The site on this DUF1905 domain-containing protein from a Saprospiraceae bacterium posed a problem of mixed chemistry. Lysines and arginines lay among aromatic and methionine side chains, so a binder had to accommodate positive charge and cover greasy surface in the same small area.

Target sequence: MNQVSFISVLSQFESSTLWGWHFLVPSTIAAQFVNGKDRRVICTINEIKLHCALMPNKETWFIMINQGVQKKLGVALNSEISVLIEKDTSKYGMPIPEEFQEVLLQDPDADRYFHKLTPGKQRSLLYIIGKVKNSESRIRKSLAIADHLTANKGEIDYKMLNEALKEYNRM

Starting binder, an 80-residue helical miniprotein: MSKELNKLISELEDIASYDDWVHQIIELVIKVDPSNIKEVIKELKKFVKKLKKLGTDDSLKIAKIAEKFIKLFKKFLKKQ

Computed backbone of the complex, before any changes:
Amino acid sequence: MNQVSFISVLSQFESSTLWGWHFLVPSTIAAQFVNGKDRRVICTINEIKLHCALMPNKETWFIMINQGVQKKLGVALNSEISVLIEKDTSKYGMPIPEEFQEVLLQDPDADRYFHKLTPGKQRSLLYIIGKVKNSESRIRKSLAIADHLTANKGEIDYKMLNEALKEYNRM
Amino acid sequence: MSKELNKLISELEDIASYDDWVHQIIELVIKVDPSNIKEVIKELKKFVKKLKKLGTDDSLKIAKIAEKFIKLFKKFLKKQ
């Protein structure tokens, strides 16, 4: 349970309003959480947890803030922020939708194939499901993904998957 | 095209830095078909420009893969 707090400033790499929002992480703090290629961390700002990665830029480190997080934080650009950083030891590096958890519980073959995927592929599939607010839509996407994995023996064919997502959405 | 497309997507998925950019590009490229391929190329070029302007190590890696998608789609467009 290695957690470190620090103060940073919410900044922008360029003058576009929603592109390139980030904050710097002091190098001495970043060094505590980088392990070779594994740069995944959880940052807590105003009680909002962010699953993210430490990103190098020359001799500095930073973390990107996307539009959804900007809205949740409600903090103005150039404001000071208090950041609590810790290593991301979560199973996927991304929240798993409850609907997808249930689908995998009911489908052992899909569960096995999903868990054999690389972490990046797992996050791609979780992102597809987690984008939608509607639980029924998340169920449909979860079923399409599970069926795709079993039909393709654990491999993802994104063109076929995209067609399956459309088909299941019409059900 | 499908085998090359899935390979390039896999290269993006191995970049564990800023998932939002990676996933936005994936969502764009999985929808490609003959009716929208010119528009997909146009959108990818916009992404490449922004990523190169940002100029960080990871943004440049993502830009290179996005350029590979553009090259792939231009080949497909010419074969129509």
């Amino acid at each position: 349970m290695n957690q470190v707090s620090f103060i940073s400033v919410l900044s922008q790499f360029e003058s576009s309003t929603l592109w390139g929002w980030h904050f710097l992480v002091p190098s001495t703090i970043a060094a505590q959480f980088v392990n070779g290629k594994d740069r995944r961390v959880i940052c807590t700002i105003n009680e909002i947890k962010l699953h993210c990665a430490l990103m190098p830029n020359k001799e500095t480190w930073f973390i990107m803030i996307n539009q959804g997080v900007q809205k949740k934080l409600g903090v103005a650009l150039n404001s000071e922020i208090s950041v609590l950083i810790e290593k991301d030891t979560s199973k996927y590096g991304m929240p798993i939708p409850e609907e997808f958890q249930e689908v995998l519980l009911q489908d052992p073959d899909a569960d096995r194939y999903f868990h054999k995927l690389t972490p990046g592929k797992q996050r791609s599939l979780l992102y597809i499901i987690g984008k939608v607010k509607n639980s029924e839509s998340r169920i449909r996407k979860s079923l399409a993904i599970a069926d795709h994995l079993t039909a393709n023996k654990g491999e993802i064919d994104y063109k076929m998957l995209n067609e399956a997502l459309k088909e299941y959405n019409r059900m | 095209m499908s085998k090359e497309l899935n390979k390039l997507i896999s290269e993006l998925e191995d970049i564990a830095s800023y998932d939002d950019w990676v996933h936005q590009i994936i969502e764009l490229v999985i929808k490609v078909d003959p009716s929208n391929i010119k528009e997909v190329i146009k959108e990818l070029k916009k992404f490449v420009k922004k990523l190169k302007k940002l100029g960080t190590d990871d943004s440049l890696k993502i830009a290179k893969i996005a350029e590979k998608f553009i090259k792939l789609f231009k080949k497909f467009l010419k074969k129509q």

All structures and the direction of every change in binding were computed, and none was checked by experiment. The starting design served as the current lead until a candidate outscored it.

The first candidate, S17D, D19N and H23Q, scored below the current lead. The binder's Asp19 had formed salt bridges with target Arg40 and Arg123, and neutral asparagine lost both. Its new Asp17 only grazed Arg40, apparently a poor substitute, while Gln23 kept just target Tyr127 of the histidine's partners.

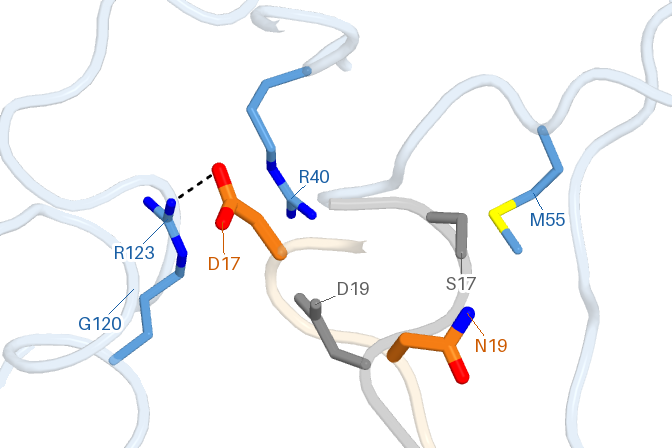
S17D and D19N near target Arg40, Met55 and Arg123, with the old binder laid onto the new pose; old side chains are gray, new ones orange and target residues blue. Here and below, any dashes link polar atoms that lie close in one sampled model; the text counts only contacts that most of the models share.

Y18K, D57K and I62V together underperformed badly in silico. In the binder's loop, Tyr18 had rested on target Met55 and Met64, whereas lysine found no lasting partner. The other swapped positions had no stable contact before or after. The binder shifted and its Asp19 bridges broke, perhaps because added positive charge suited this basic surface poorly.

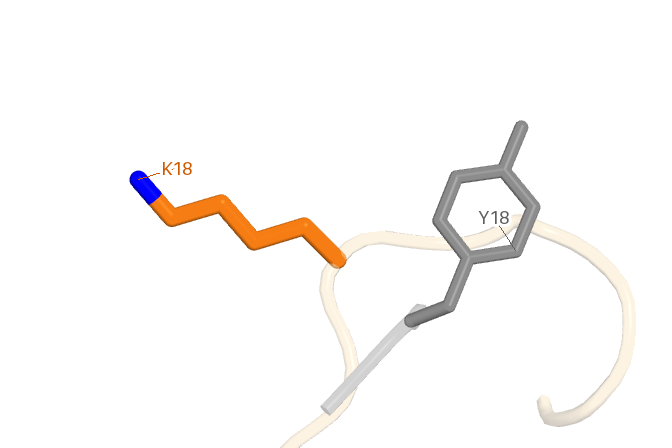
Y18K, with the old binder laid onto the new pose and no target residue near enough to draw.

A candidate with D19N, D20S and K53H scored lower than the lead. Again the arginine bridges disappeared. Binder Ser20 gave up the aspartate's contacts with target Asn66 and Tyr127, and binder His53 lost the lysine's bridge to target Glu14, so no single loss could be blamed.

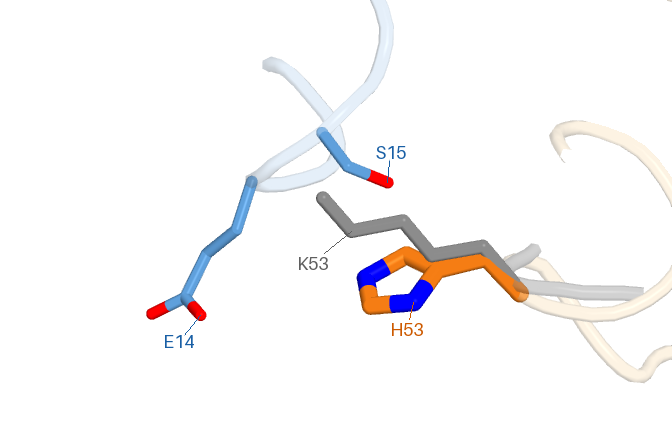
K53H beside target Glu14 and Ser15.

With L5W, S17Y and Y18M, the design underperformed in silico. Binder Trp5 lay against target Tyr158 instead of Lys159, Tyr17 leaned on target Arg39, and Met18 held only target Met55. Hydrogen bonds from the binder's first helix to target Tyr158 and Lys121 vanished, suggesting that the extra bulk disturbed its seating.

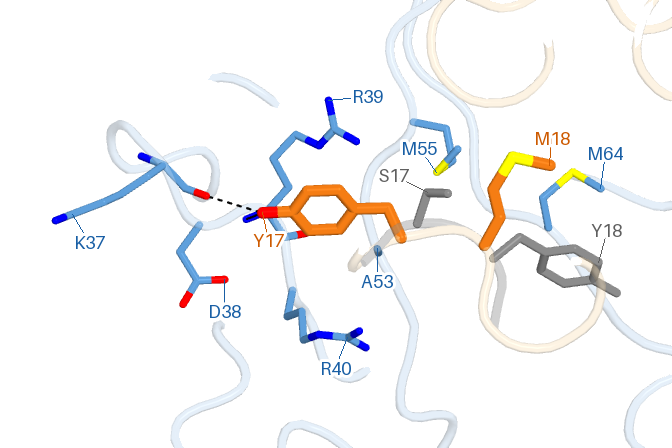
S17Y and Y18M near target Arg39, Met55 and Met64.

L5A, S17Y and D19S scored far below the lead. Binder Ala5 no longer reached target Lys159, and Ser19 could not reproduce the aspartate's salt bridges. Binder Tyr17 now lay on target Arg123, but a ring probably made a weak replacement for a complementary charge.

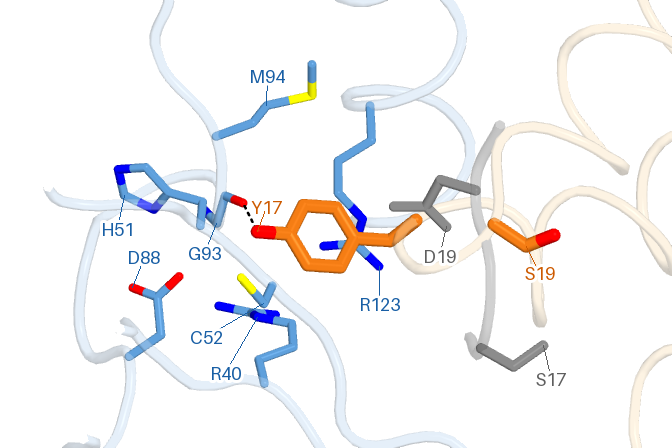
S17Y and D19S near target Arg40 and Arg123, with the old binder laid onto the new pose.

The combination D19E, I30N and K31V also fell far below, with no reliable docking arrangement. Glutamate preserved the charge at binder position 19 but lengthened its reach, while asparagine made position 30 polar where isoleucine had covered target Tyr158 and Asn162. Either might have mattered.

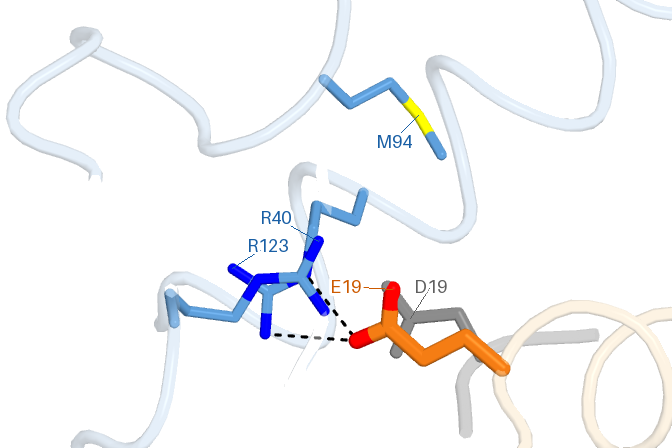
D19E with target Arg40, Met94 and Arg123.

N6I, F47Y and D58R underperformed severely in silico, leaving the binder's placement uncertain. Previously, binder Asn6 had hydrogen-bonded to the backbone of target Tyr158, Phe47 had touched target Trp19, and Asp58 had paired with target Arg39. Reversing that charge may have introduced repulsion.

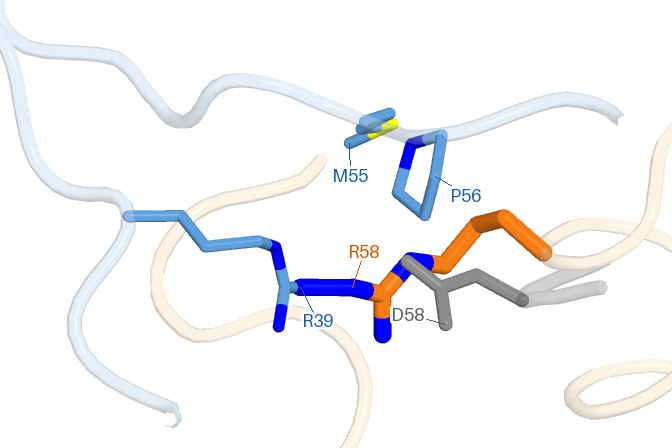
D58R with target Arg39, Met55 and Pro56.

Swapping in N6L, E13V and K31Y put the score far below the lead's, and no dependable complex emerged. Binder Glu13 had bridged to target Lys121 and hydrogen-bonded to target Ser124 and Tyr158. Valine could offer none of those bonds, a plausible cause alongside the loss of the binder's Asn6 amide.

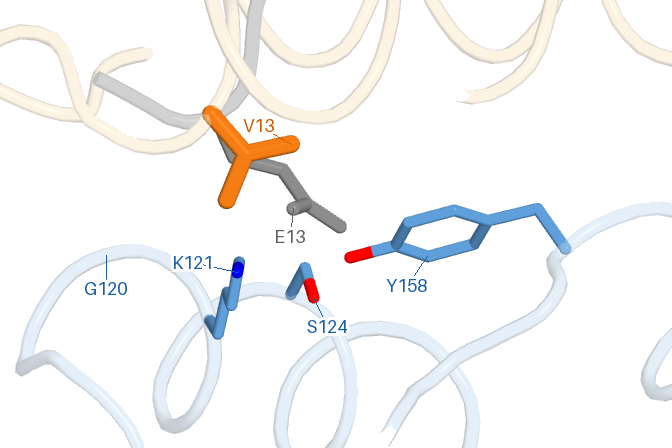
E13V among target Gly120, Lys121, Ser124 and Tyr158.

S17N, I30M and K53E outperformed the lead in silico. Where binder Ser17 had touched target Met55, asparagine hydrogen-bonded to the backbone of target Lys37 and Arg39. Flexible binder Met30 added target Ile128 to the isoleucine's packing partners, Tyr158 and Asn162. These gains presumably outweighed the bridge to target Glu14 that Glu53 forfeited. All three swaps were carried forward in the current lead.

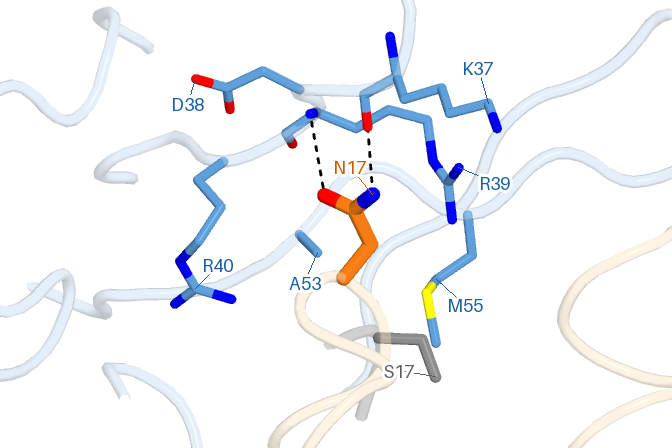
S17N beside target Lys37, Asp38 and Arg39.

Against that lead, A16F, D19L and E27R scored lower. Binder Phe16 gained target Arg39, but Leu19 traded both arginine bridges for contact with target Met55. Binder Arg27 lost the glutamate's bridge to target Lys131 and approached the like charge of target Lys141. The binder moved, and its Asn17 backbone contacts were lost.

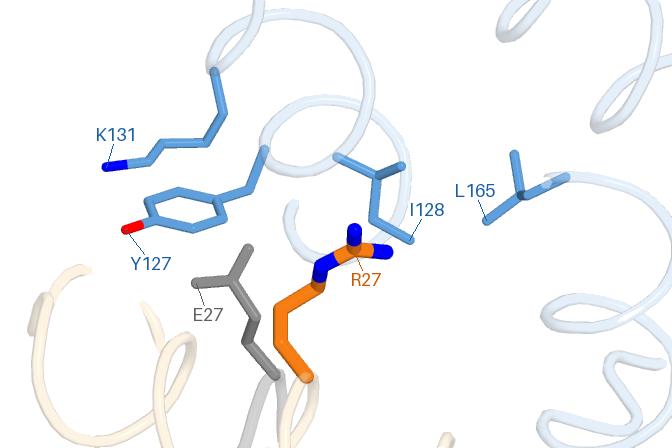
E27R with target Tyr127, Ile128, Lys131 and Leu165.

The candidate carrying N17Y, D20N and H23W underperformed in silico. Binder Tyr17 exchanged the backbone hydrogen bonds for packing on target Arg40, and Asn20 merely brushed target Asn66. Binder Trp23 kept target Tyr127 but lost Arg123, so larger rings apparently did not improve the fit.

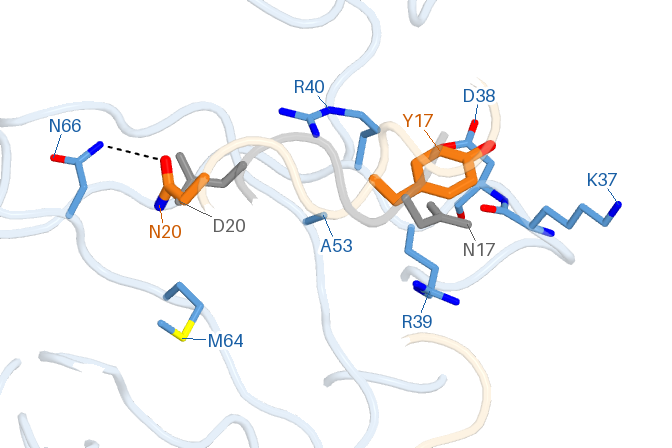
N17Y and D20N near target Arg39, Arg40, Met64 and Asn66.

E13K, Y18N and H23Y scored far beneath the lead and could not be placed with confidence. Lysine put positive charge where binder Glu13 had paired with target Lys121, a likely conflict, though the binder's contacts with target Met55, Arg123 and Tyr127 were also at stake.

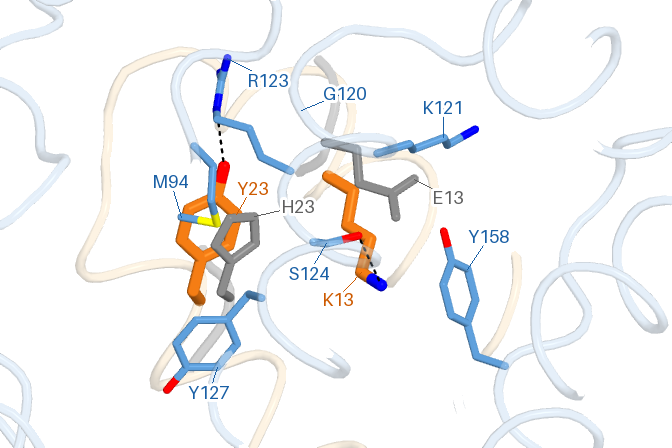
E13K and H23Y near target Lys121, Arg123, Tyr127 and Tyr158.

I25V, I26Q and M30G produced a large drop in score. Binder Gln26 hydrogen-bonded to target Ser124 but abandoned the isoleucine's packing on Tyr158, and Gly30 left target Ile128 and Tyr158 without the methionine's cover. Binder position 25 remained out of steady contact. Stripping this nonpolar patch was probably costly, as was glycine within a helix.

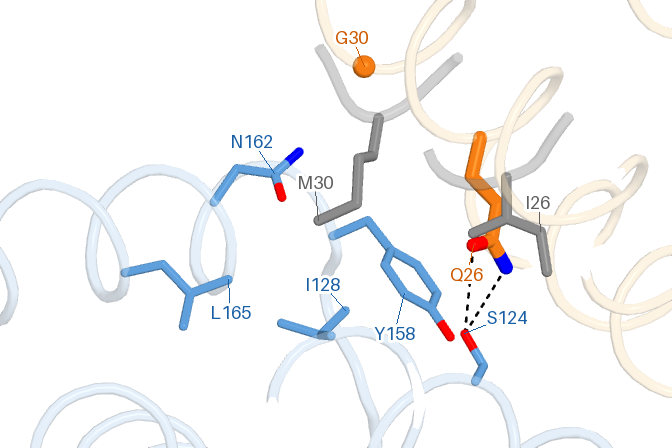
M30G and I26Q near target Ser124, Ile128, Tyr158 and Asn162.

With S10P, L28F and L44K, the candidate scored far below the lead and had no trustworthy binding position. Of these binder residues, only Ser10 had held the target, through a hydrogen bond to Lys121. Proline in one helix and lysine replacing a leucine in another may have damaged the fold itself.

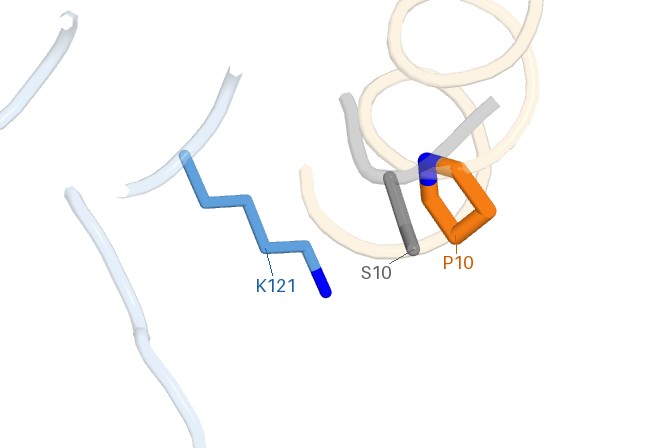
S10P beside target Lys121.

D20I, M30W and F47V scored about level with the lead. Binder Ile20 exchanged a hydrogen bond for packing along target Met64, Ile65 and Asn66. Binder Trp30 reached target Lys159 but left Ile128, and Val47 kept target Trp19 while losing Leu18. The binder shifted, with gains and losses seemingly balanced, and the lead stayed unchanged.

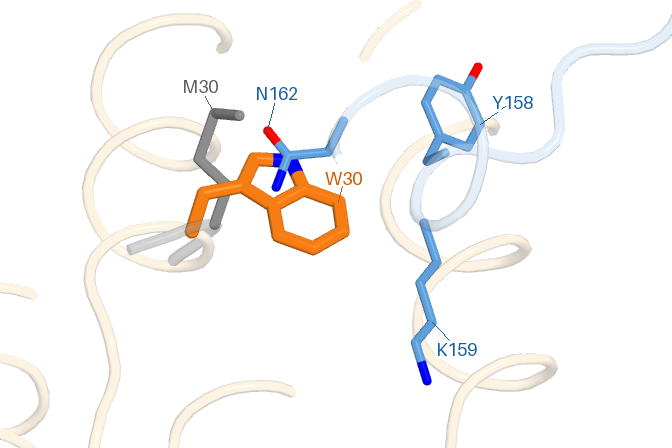
M30W with target Tyr158, Lys159 and Asn162, the old binder laid onto the new pose.

N6T, D20G and E43F came in below the lead. Binder Thr6 preserved the hydrogen bond to the target's Tyr158 backbone but lost packing on Asp157. Binder Gly20 surrendered target Asn66, and Phe43 found no stable partner to make up for it.

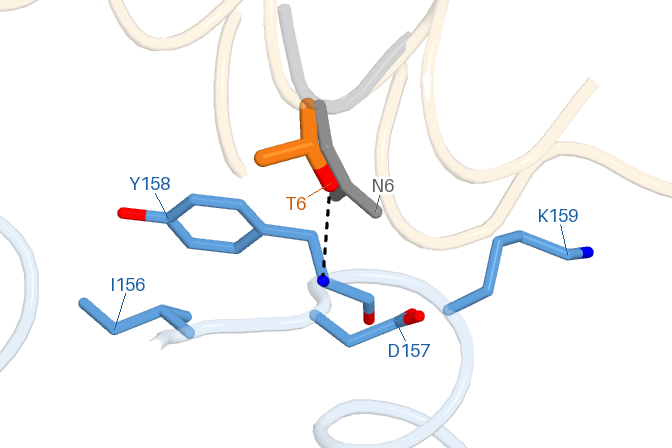
N6T beside target Asp157 and Tyr158.

L5I, D20F and F47L outperformed the lead in silico and were kept. Binder Phe20 replaced the aspartate's hydrogen bond with packing on target Trp19, Met64 and Asn66, a natural setting for an aromatic ring. Binder Ile5 lost target Lys159, Leu47 retained only target Trp19, and the binder's Asp58 bridge to target Arg39 lapsed. Phenylalanine was thus the likeliest contributor, although it was never tested alone.

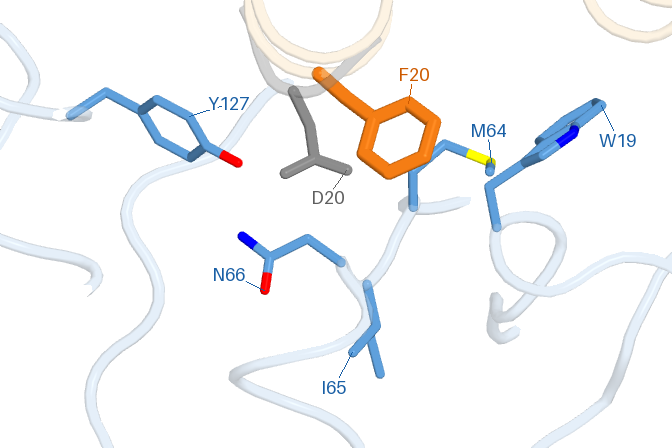
D20F among target Trp19, Met64, Ile65, Asn66 and Tyr127.

That candidate was the best overall. Combining L5I, S17N, D20F, I30M, F47L and K53E, it scored far above the starting design, with a confidently predicted interface.

Final binder: MSKEINKLISELEDIANYDFWVHQIIELVMKVDPSNIKEVIKELKKLVKKLKELGTDDSLKIAKIAEKFIKLFKKFLKKQ

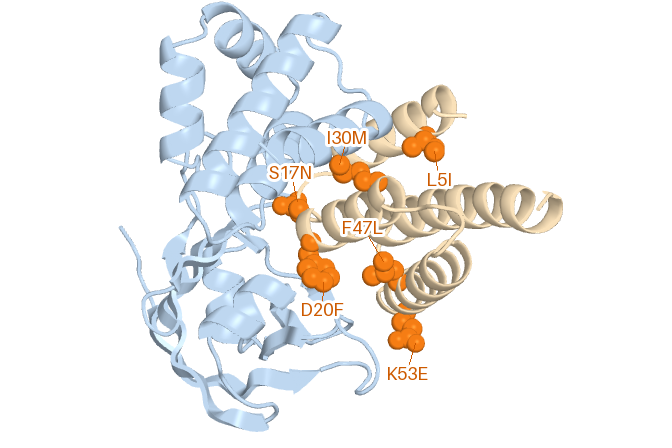
The final complex, with the target pale blue, the binder pale orange and side chains that differ from the start as orange spheres.

Since swaps always came in groups, the preferences at each position remained inferences. The predictions favored a binder with acids facing the target's basic residues: Glu13 at Lys121, Asp19 at Arg40 and Arg123, and Glu27 at Lys131. Every candidate that altered one of these scored lower. They also favored amides at binder positions 6 and 17 for bonding to target backbone, and His23 against target Arg123 and Tyr127.

The nonpolar patches appeared to want matching cover: binder Phe20 and Trp21 on target Trp19 and Met64, binder Tyr18 on target Met55, and binder Ile26 and Met30 around target Tyr158. The computed results argued against adding positive charge opposite the basic residues, putting polar side chains at binder positions 26 and 30, and introducing glycine or proline into the contact helices.